Researcher: The target is a thioredoxin domain-containing protein from Cyanobacteriota.

Target sequence: MKSQMRVSKFNFCAIAIFLTLGIFGSTKADGGIAQFSFSNKSTQTLAQTLPPPPPPAPAKLPVTEQEGPPITSESVPDQIALATHLQTIKARMFGAYWCPHCHTQQELFGQPAFTAITYIECDPRGKDAQPDLCKAANIKAYPTWEIRGKYYTGRLSLEKIAILSGYKGSRNFQPQLPSP

Starting binder: MIPFESLPEDVRRALRRYYGDVRDLRILAVDEDGRVTYEFEGFRELYDPKRKRIYYRAPDGRERVLMEPD

Backbone model:
Amino acid sequence: MKSQMRVSKFNFCAIAIFLTLGIFGSTKADGGIAQFSFSNKSTQTLAQTLPPPPPPAPAKLPVTEQEGPPITSESVPDQIALATHLQTIKARMFGAYWCPHCHTQQELFGQPAFTAITYIECDPRGKDAQPDLCKAANIKAYPTWEIRGKYYTGRLSLEKIAILSGYKGSRNFQPQLPSP
Amino acid sequence: MIPFESLPEDVRRALRRYYGDVRDLRILAVDEDGRVTYEFEGFRELYDPKRKRIYYRAPDGRERVLMEPD
């Protein structure tokens, strides 16, 4: 089975398209007020544009808030218990919205388990990004886990997370990989 | 197929450090500068031994840094 099929059907590129949209090249497509007054497409703005009236109160620039793909797998009870334990001990996962291994880490927990985990977005283009926390923690790879004061690079199996975190419950973790 | 064990030791060590279990890495190419292109779980990624970085190549051709040296 071409694993590629599974994931790279993600050629889907939805991600890629997603990421290209992050360029903002067509950033708000003309949303800028290029040319000053704005370049509503088709606008025939002669170069002579009067200075615009003072803009209405400056619209806050839209923050480019990129998100990773939604989590599609469903948690089983032991995954929820592990995630709740991680929340209790204040473990953190540092990542980036575009990172495929961050996303597969999220899928290993599923919904709703992953929502209990503290996730720190390191890419400034990502939603709710906190890049200063990533810099302060000297994060050099995605994902990186902080568990009980130690840092672990890369995606971790739930079994390994359970061991590293001191989780004492049952470990019937059922990875639910989405069907493409 | 390029066997993982045929890669230089520093490359093998870096990949083991990041992935842990490297058995699922499919080494696709090694170029003249020693950069290694491989597939993991359908994702195309690259290790650059001069920069000691792992890059993810997004489908739009952009490269993003998955891992930097310490």

The binding effects discussed here, like the structures behind them, are computed rather than measured.

What does Met67→Ala do in the binder's fifth strand?

Modeller: It is predicted to leave binding about the same, so the starting design remains the incumbent. Alanine rests against target Ala141 as methionine does, suggesting that a long side chain is unnecessary. As the binder shifts, its Glu68 gains a salt bridge to target Lys140, while its Tyr18 loses contact with target Thr153.

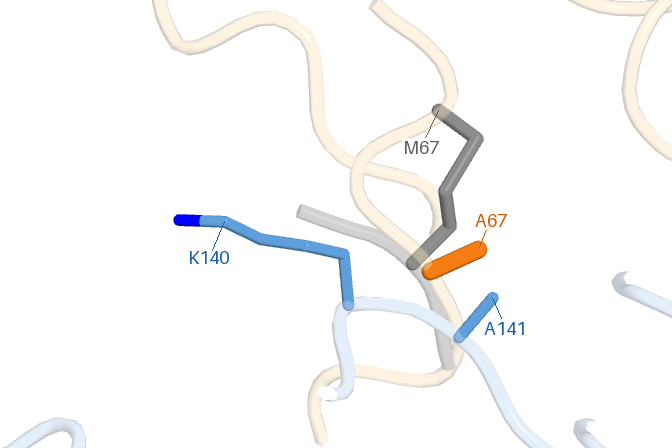
Met67→Ala near target Lys140 and Ala141, with the old side chain gray, the new one orange and target residues blue. Dashes in these pictures mark polar contacts in a single prediction; the text follows the consensus of the predictions, so the two can differ.

Researcher: How about Glu41→Gln, in a binder loop?

Modeller: That is predicted to diminish binding sharply. Glutamate forms a salt bridge with target Arg155, whereas glutamine, similar in size but neutral, only grazes Arg155 and Thr104. The binder moves, losing the packing of its Tyr18 on target Thr153 and its Glu45 on target His101. The negative charge appears to matter.

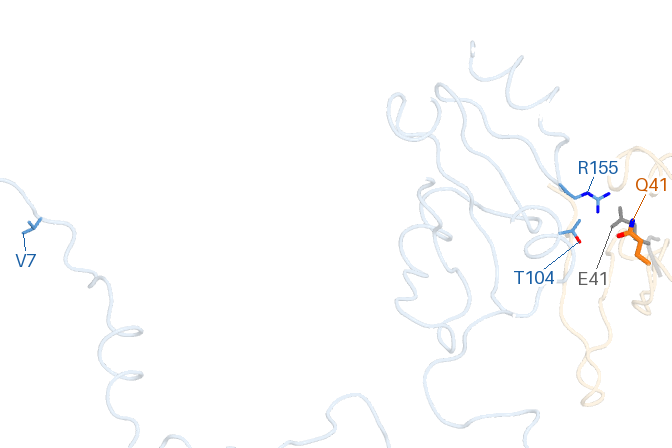
Glu41→Gln with target Thr104 and Arg155.

Researcher: What happens with Phe43→Leu in the third strand?

Modeller: Predicted binding is essentially unchanged. The binder settles differently, but leucine lies against target Pro100 just as phenylalanine does. A nonpolar side chain seems sufficient to cover the proline, with or without an aromatic ring.

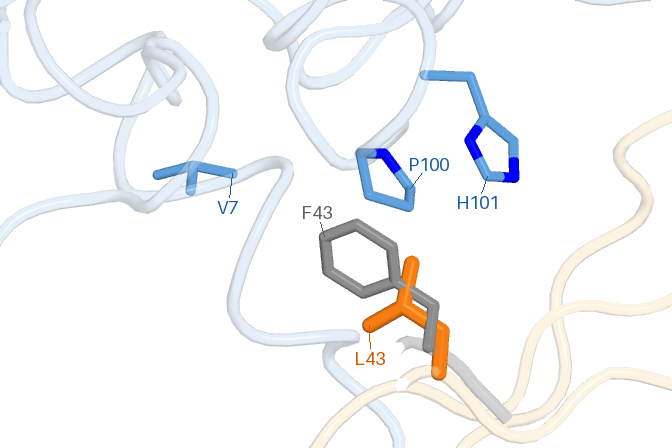
Phe43→Leu beside target Pro100 and His101.

Researcher: And Val65→Phe in the fifth strand?

Modeller: The edit is predicted to diminish binding greatly. Valine only brushes target Trp98 and Tyr142, and with phenylalanine the binder has no reliable placement. The bulky ring may disturb the neighbouring binder Leu66, which pairs its backbone with target Tyr142, but that is an inference.

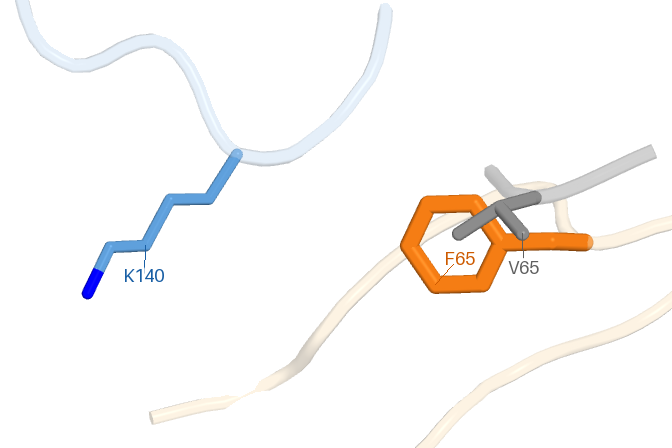
Val65→Phe with target Lys140.

Researcher: What about Asp70→Glu at the binder's C-terminus?

Modeller: No real change in binding is expected. Aspartate makes only glancing contact with target Lys140, and the longer glutamate finds no lasting partner as the binder shifts. This position seems to contribute little.

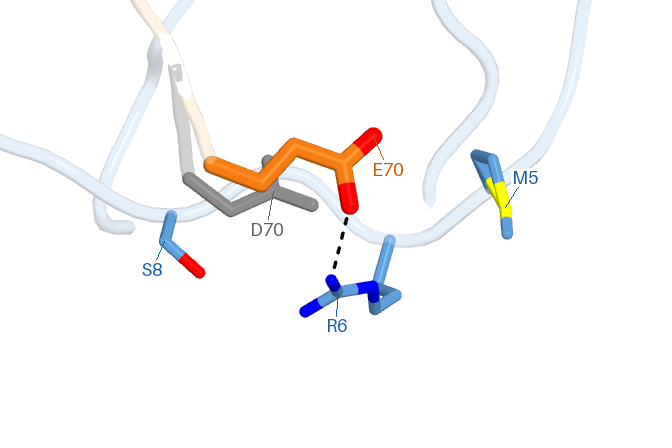
Asp70→Glu with target Met5, Arg6 and Ser8.

Researcher: How does Tyr56→Leu fare in the fourth strand?

Modeller: It is predicted to diminish binding substantially. Tyrosine lies against target Trp98 and Pro100, while the leucine design cannot be placed with confidence. A broad, flat aromatic side chain probably covers those target rings in a way that a shorter, branched one cannot.

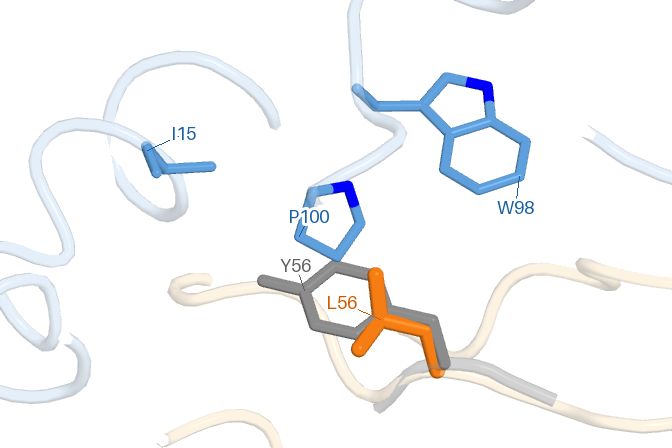
Tyr56→Leu with target Trp98 and Pro100.

Researcher: What does Glu41→Arg do?

Modeller: Reversing the charge is predicted to diminish binding severely. The salt bridge gives way to a positive charge close to target Arg155. The binder shifts, and its Tyr18 and Glu45 lose the same packing as with glutamine. Since the neutral replacement also fares badly, the missing attraction may be enough to explain both results, even without repulsion.

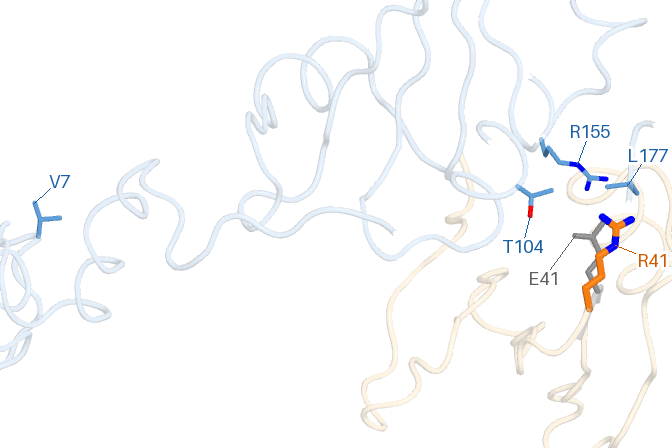
Glu41→Arg with target Thr104, Arg155 and Leu177.

Researcher: And Glu45→Leu in the third strand?

Modeller: This design is predicted to diminish binding, so the starting sequence is still the incumbent. Glutamate packs against target His101 and hydrogen-bonds to it. Leucine cannot form that bond and hardly reaches the histidine. In the altered arrangement, binder Tyr19 takes up packing and hydrogen bonding with His101, apparently without making up the loss.

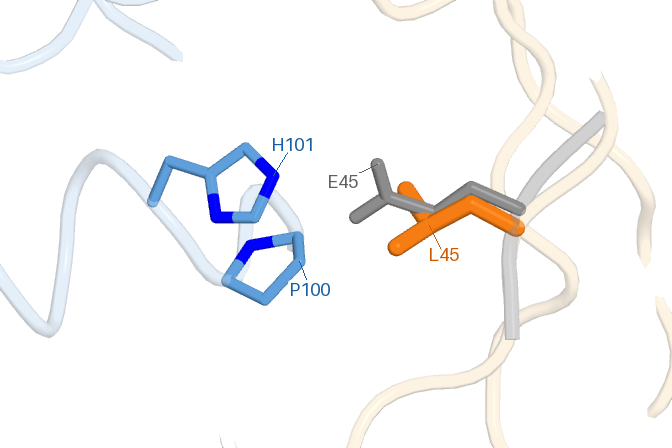
Glu45→Leu beside target Pro100 and His101.

Researcher: What comes of Thr37→Phe in the second strand?

Modeller: It is predicted to boost binding, and this design becomes the incumbent. Neither threonine nor phenylalanine keeps any consistent contact with the target. The binder does sit differently, so the effect may be indirect, but the contacts do not explain it.

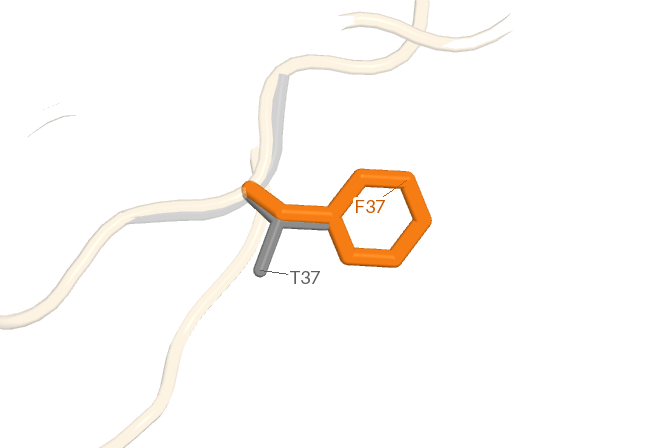
Thr37→Phe, with no target residue close enough to show.

Researcher: With Phe37 in place, what about Tyr19→His in the first helix?

Modeller: That is predicted to boost binding further, giving a new incumbent with Thr37→Phe/Tyr19→His. Tyrosine merely skims target His101, whereas histidine packs against it. The smaller ring may fit more comfortably beside a residue already surrounded by binder side chains.

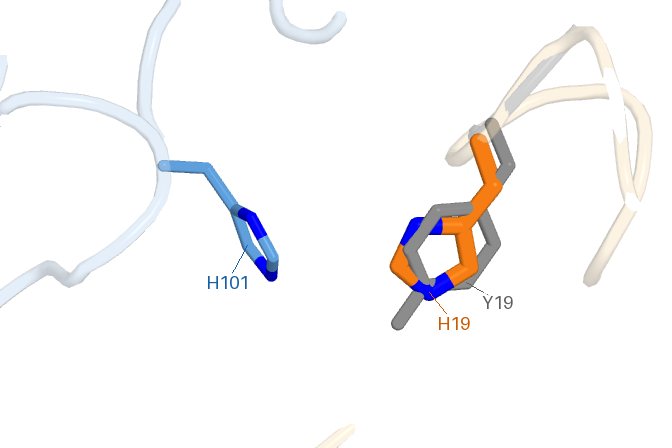
Tyr19→His beside target His101.

Researcher: How about Glu68→Arg in the binder's tail?

Modeller: Binding is predicted to hold roughly steady, and the incumbent stands. Both residues pack against target Lys140 and share a backbone-to-backbone hydrogen bond with it. Arginine adds a hydrogen bond to the backbone of target Ile139, but brings positive charge near the lysine, and binder Glu45 stops packing against target His101. These changes may cancel, or the retained backbone pairing may matter more than the side chain.

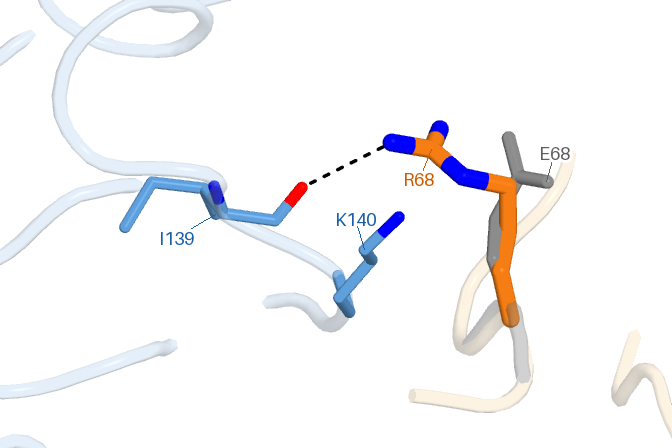
Glu68→Arg with target Ile139 and Lys140.

Researcher: What is the effect of Tyr18→Glu in the first helix?

Modeller: It is predicted to diminish binding by a wide margin. Tyrosine nestles among target His101, Ala141, Thr153 and Gly154, and hydrogen-bonds to the backbone of target Tyr142. With glutamate, no dependable bound arrangement emerges. The site probably needs the ring's bulk and the hydroxyl's reach, and may be a poor place for a charge, though this edit cannot separate those effects.

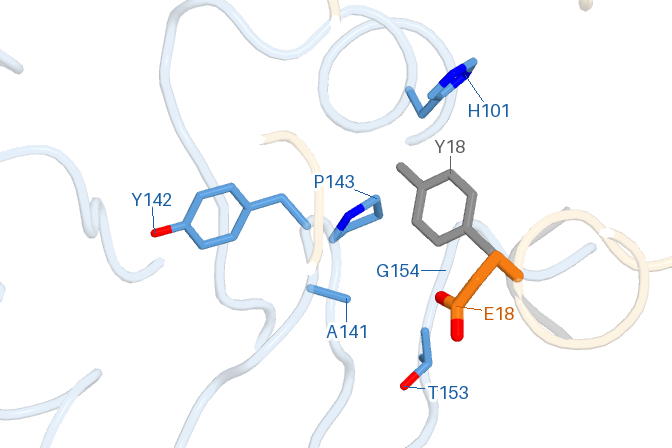
Tyr18→Glu among target His101, Ala141, Tyr142, Thr153 and Gly154.

Researcher: And Val11→Ala, earlier in that helix?

Modeller: The prediction is for much the same binding. Neither residue stays in contact with the target. Binder His19 does lose its packing against target His101, at no clear cost, which cautions against crediting that contact alone for the histidine's benefit.

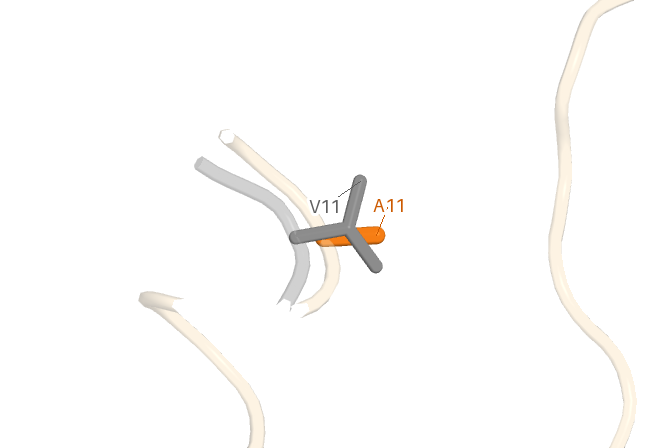
Val11→Ala, with no target residue within drawing range.

Researcher: What does Met67→Ala do alongside Phe37 and His19?

Modeller: Once again, predicted binding is about level, so methionine stays. Alanine preserves the contact with target Ala141. The binder shifts, its Glu68 again forms a salt bridge with target Lys140, and this time its Glu45 loses packing against target His101. An added salt bridge does not guarantee a better design.

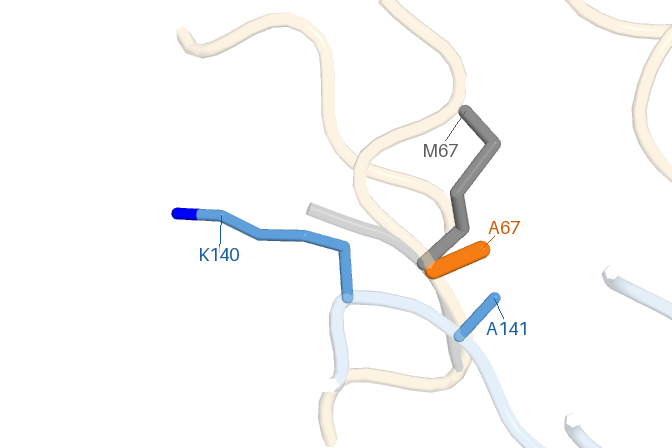
Met67→Ala near target Lys140 and Ala141.

Researcher: How does Arg51→Thr fare, in a binder loop?

Modeller: It is predicted to make little difference to binding. Neither side chain has a regular partner on the target, which fits the charge being dispensable. The binder moves, and its Glu45 again gives up packing against target His101.

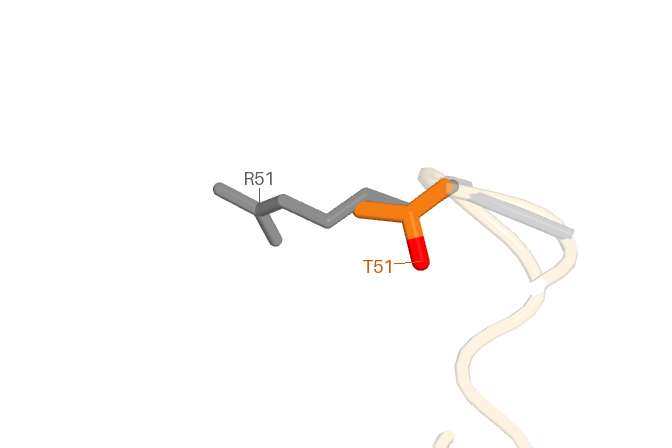
Arg51→Thr, with no target residue near enough to appear.

Researcher: What about Val65→Phe on the current incumbent?

Modeller: Here too it is predicted to diminish binding heavily, and the incumbent is kept. Valine's light touch on target Trp98 and Tyr142 is replaced by phenylalanine packing against target Lys140, while binder Leu66 loses its contact with Trp98. In both backgrounds, the larger side chain plausibly upsets how this strand lies along the target.

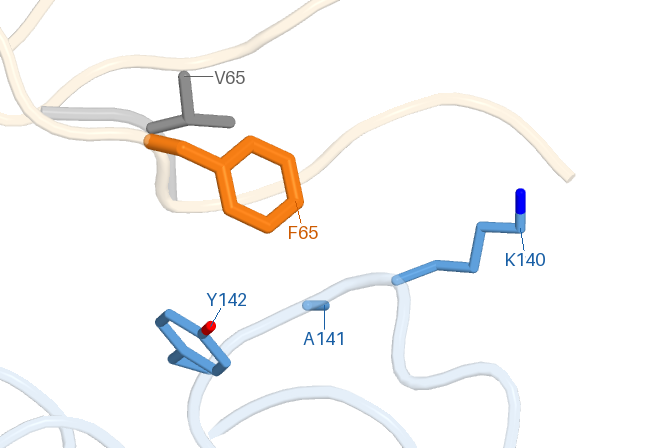
Val65→Phe with target Lys140, Ala141 and Tyr142.

Researcher: Which design comes out best overall?

Modeller: The one carrying Thr37→Phe/Tyr19→His. It is predicted to boost binding over the starting design, and its interface is modelled with confidence.

Final binder: MIPFESLPEDVRRALRRYHGDVRDLRILAVDEDGRVFYEFEGFRELYDPKRKRIYYRAPDGRERVLMEPD

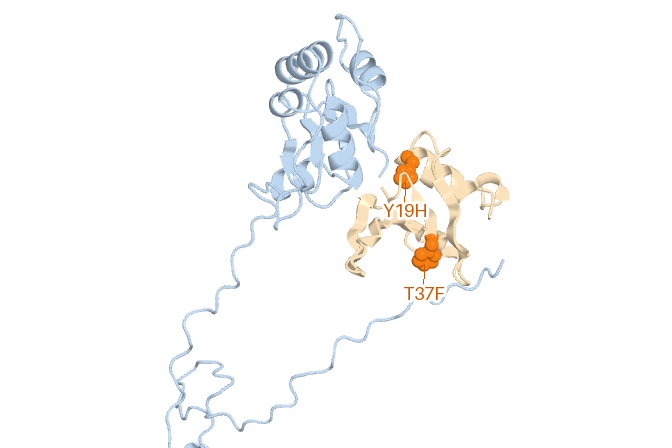
The final complex, with the target pale blue, the binder pale orange and the Thr37→Phe/Tyr19→His side chains as orange spheres.

Researcher: What does this target want from a binder?

Modeller: The predictions favor aromatic side chains at binder positions 18 and 56: Tyr18 fills the site between target His101 and Gly154 while bonding to the target backbone, and Tyr56 covers target Trp98 and Pro100. They also favor a negative charge at binder position 41, facing target Arg155, and a hydrogen-bonding partner for target His101 at position 45, both supplied by glutamate.

Binder Leu66 and Glu68 pair their backbones with target Tyr142 and Lys140, and Leu66 also packs against target Trp98, Cys99 and His101, although no edit tests that leucine. Histidine is preferred to tyrosine at binder position 19, and phenylalanine to threonine at 37, the latter for unclear reasons. Binder positions 43 and 67 tolerate smaller nonpolar residues, and 68 accepts either charge.

The predictions argue against neutralizing or reversing the binder's charge at 41, putting leucine at 45 or 56, replacing Tyr18 with an acid, or adding a bulky ring at 65.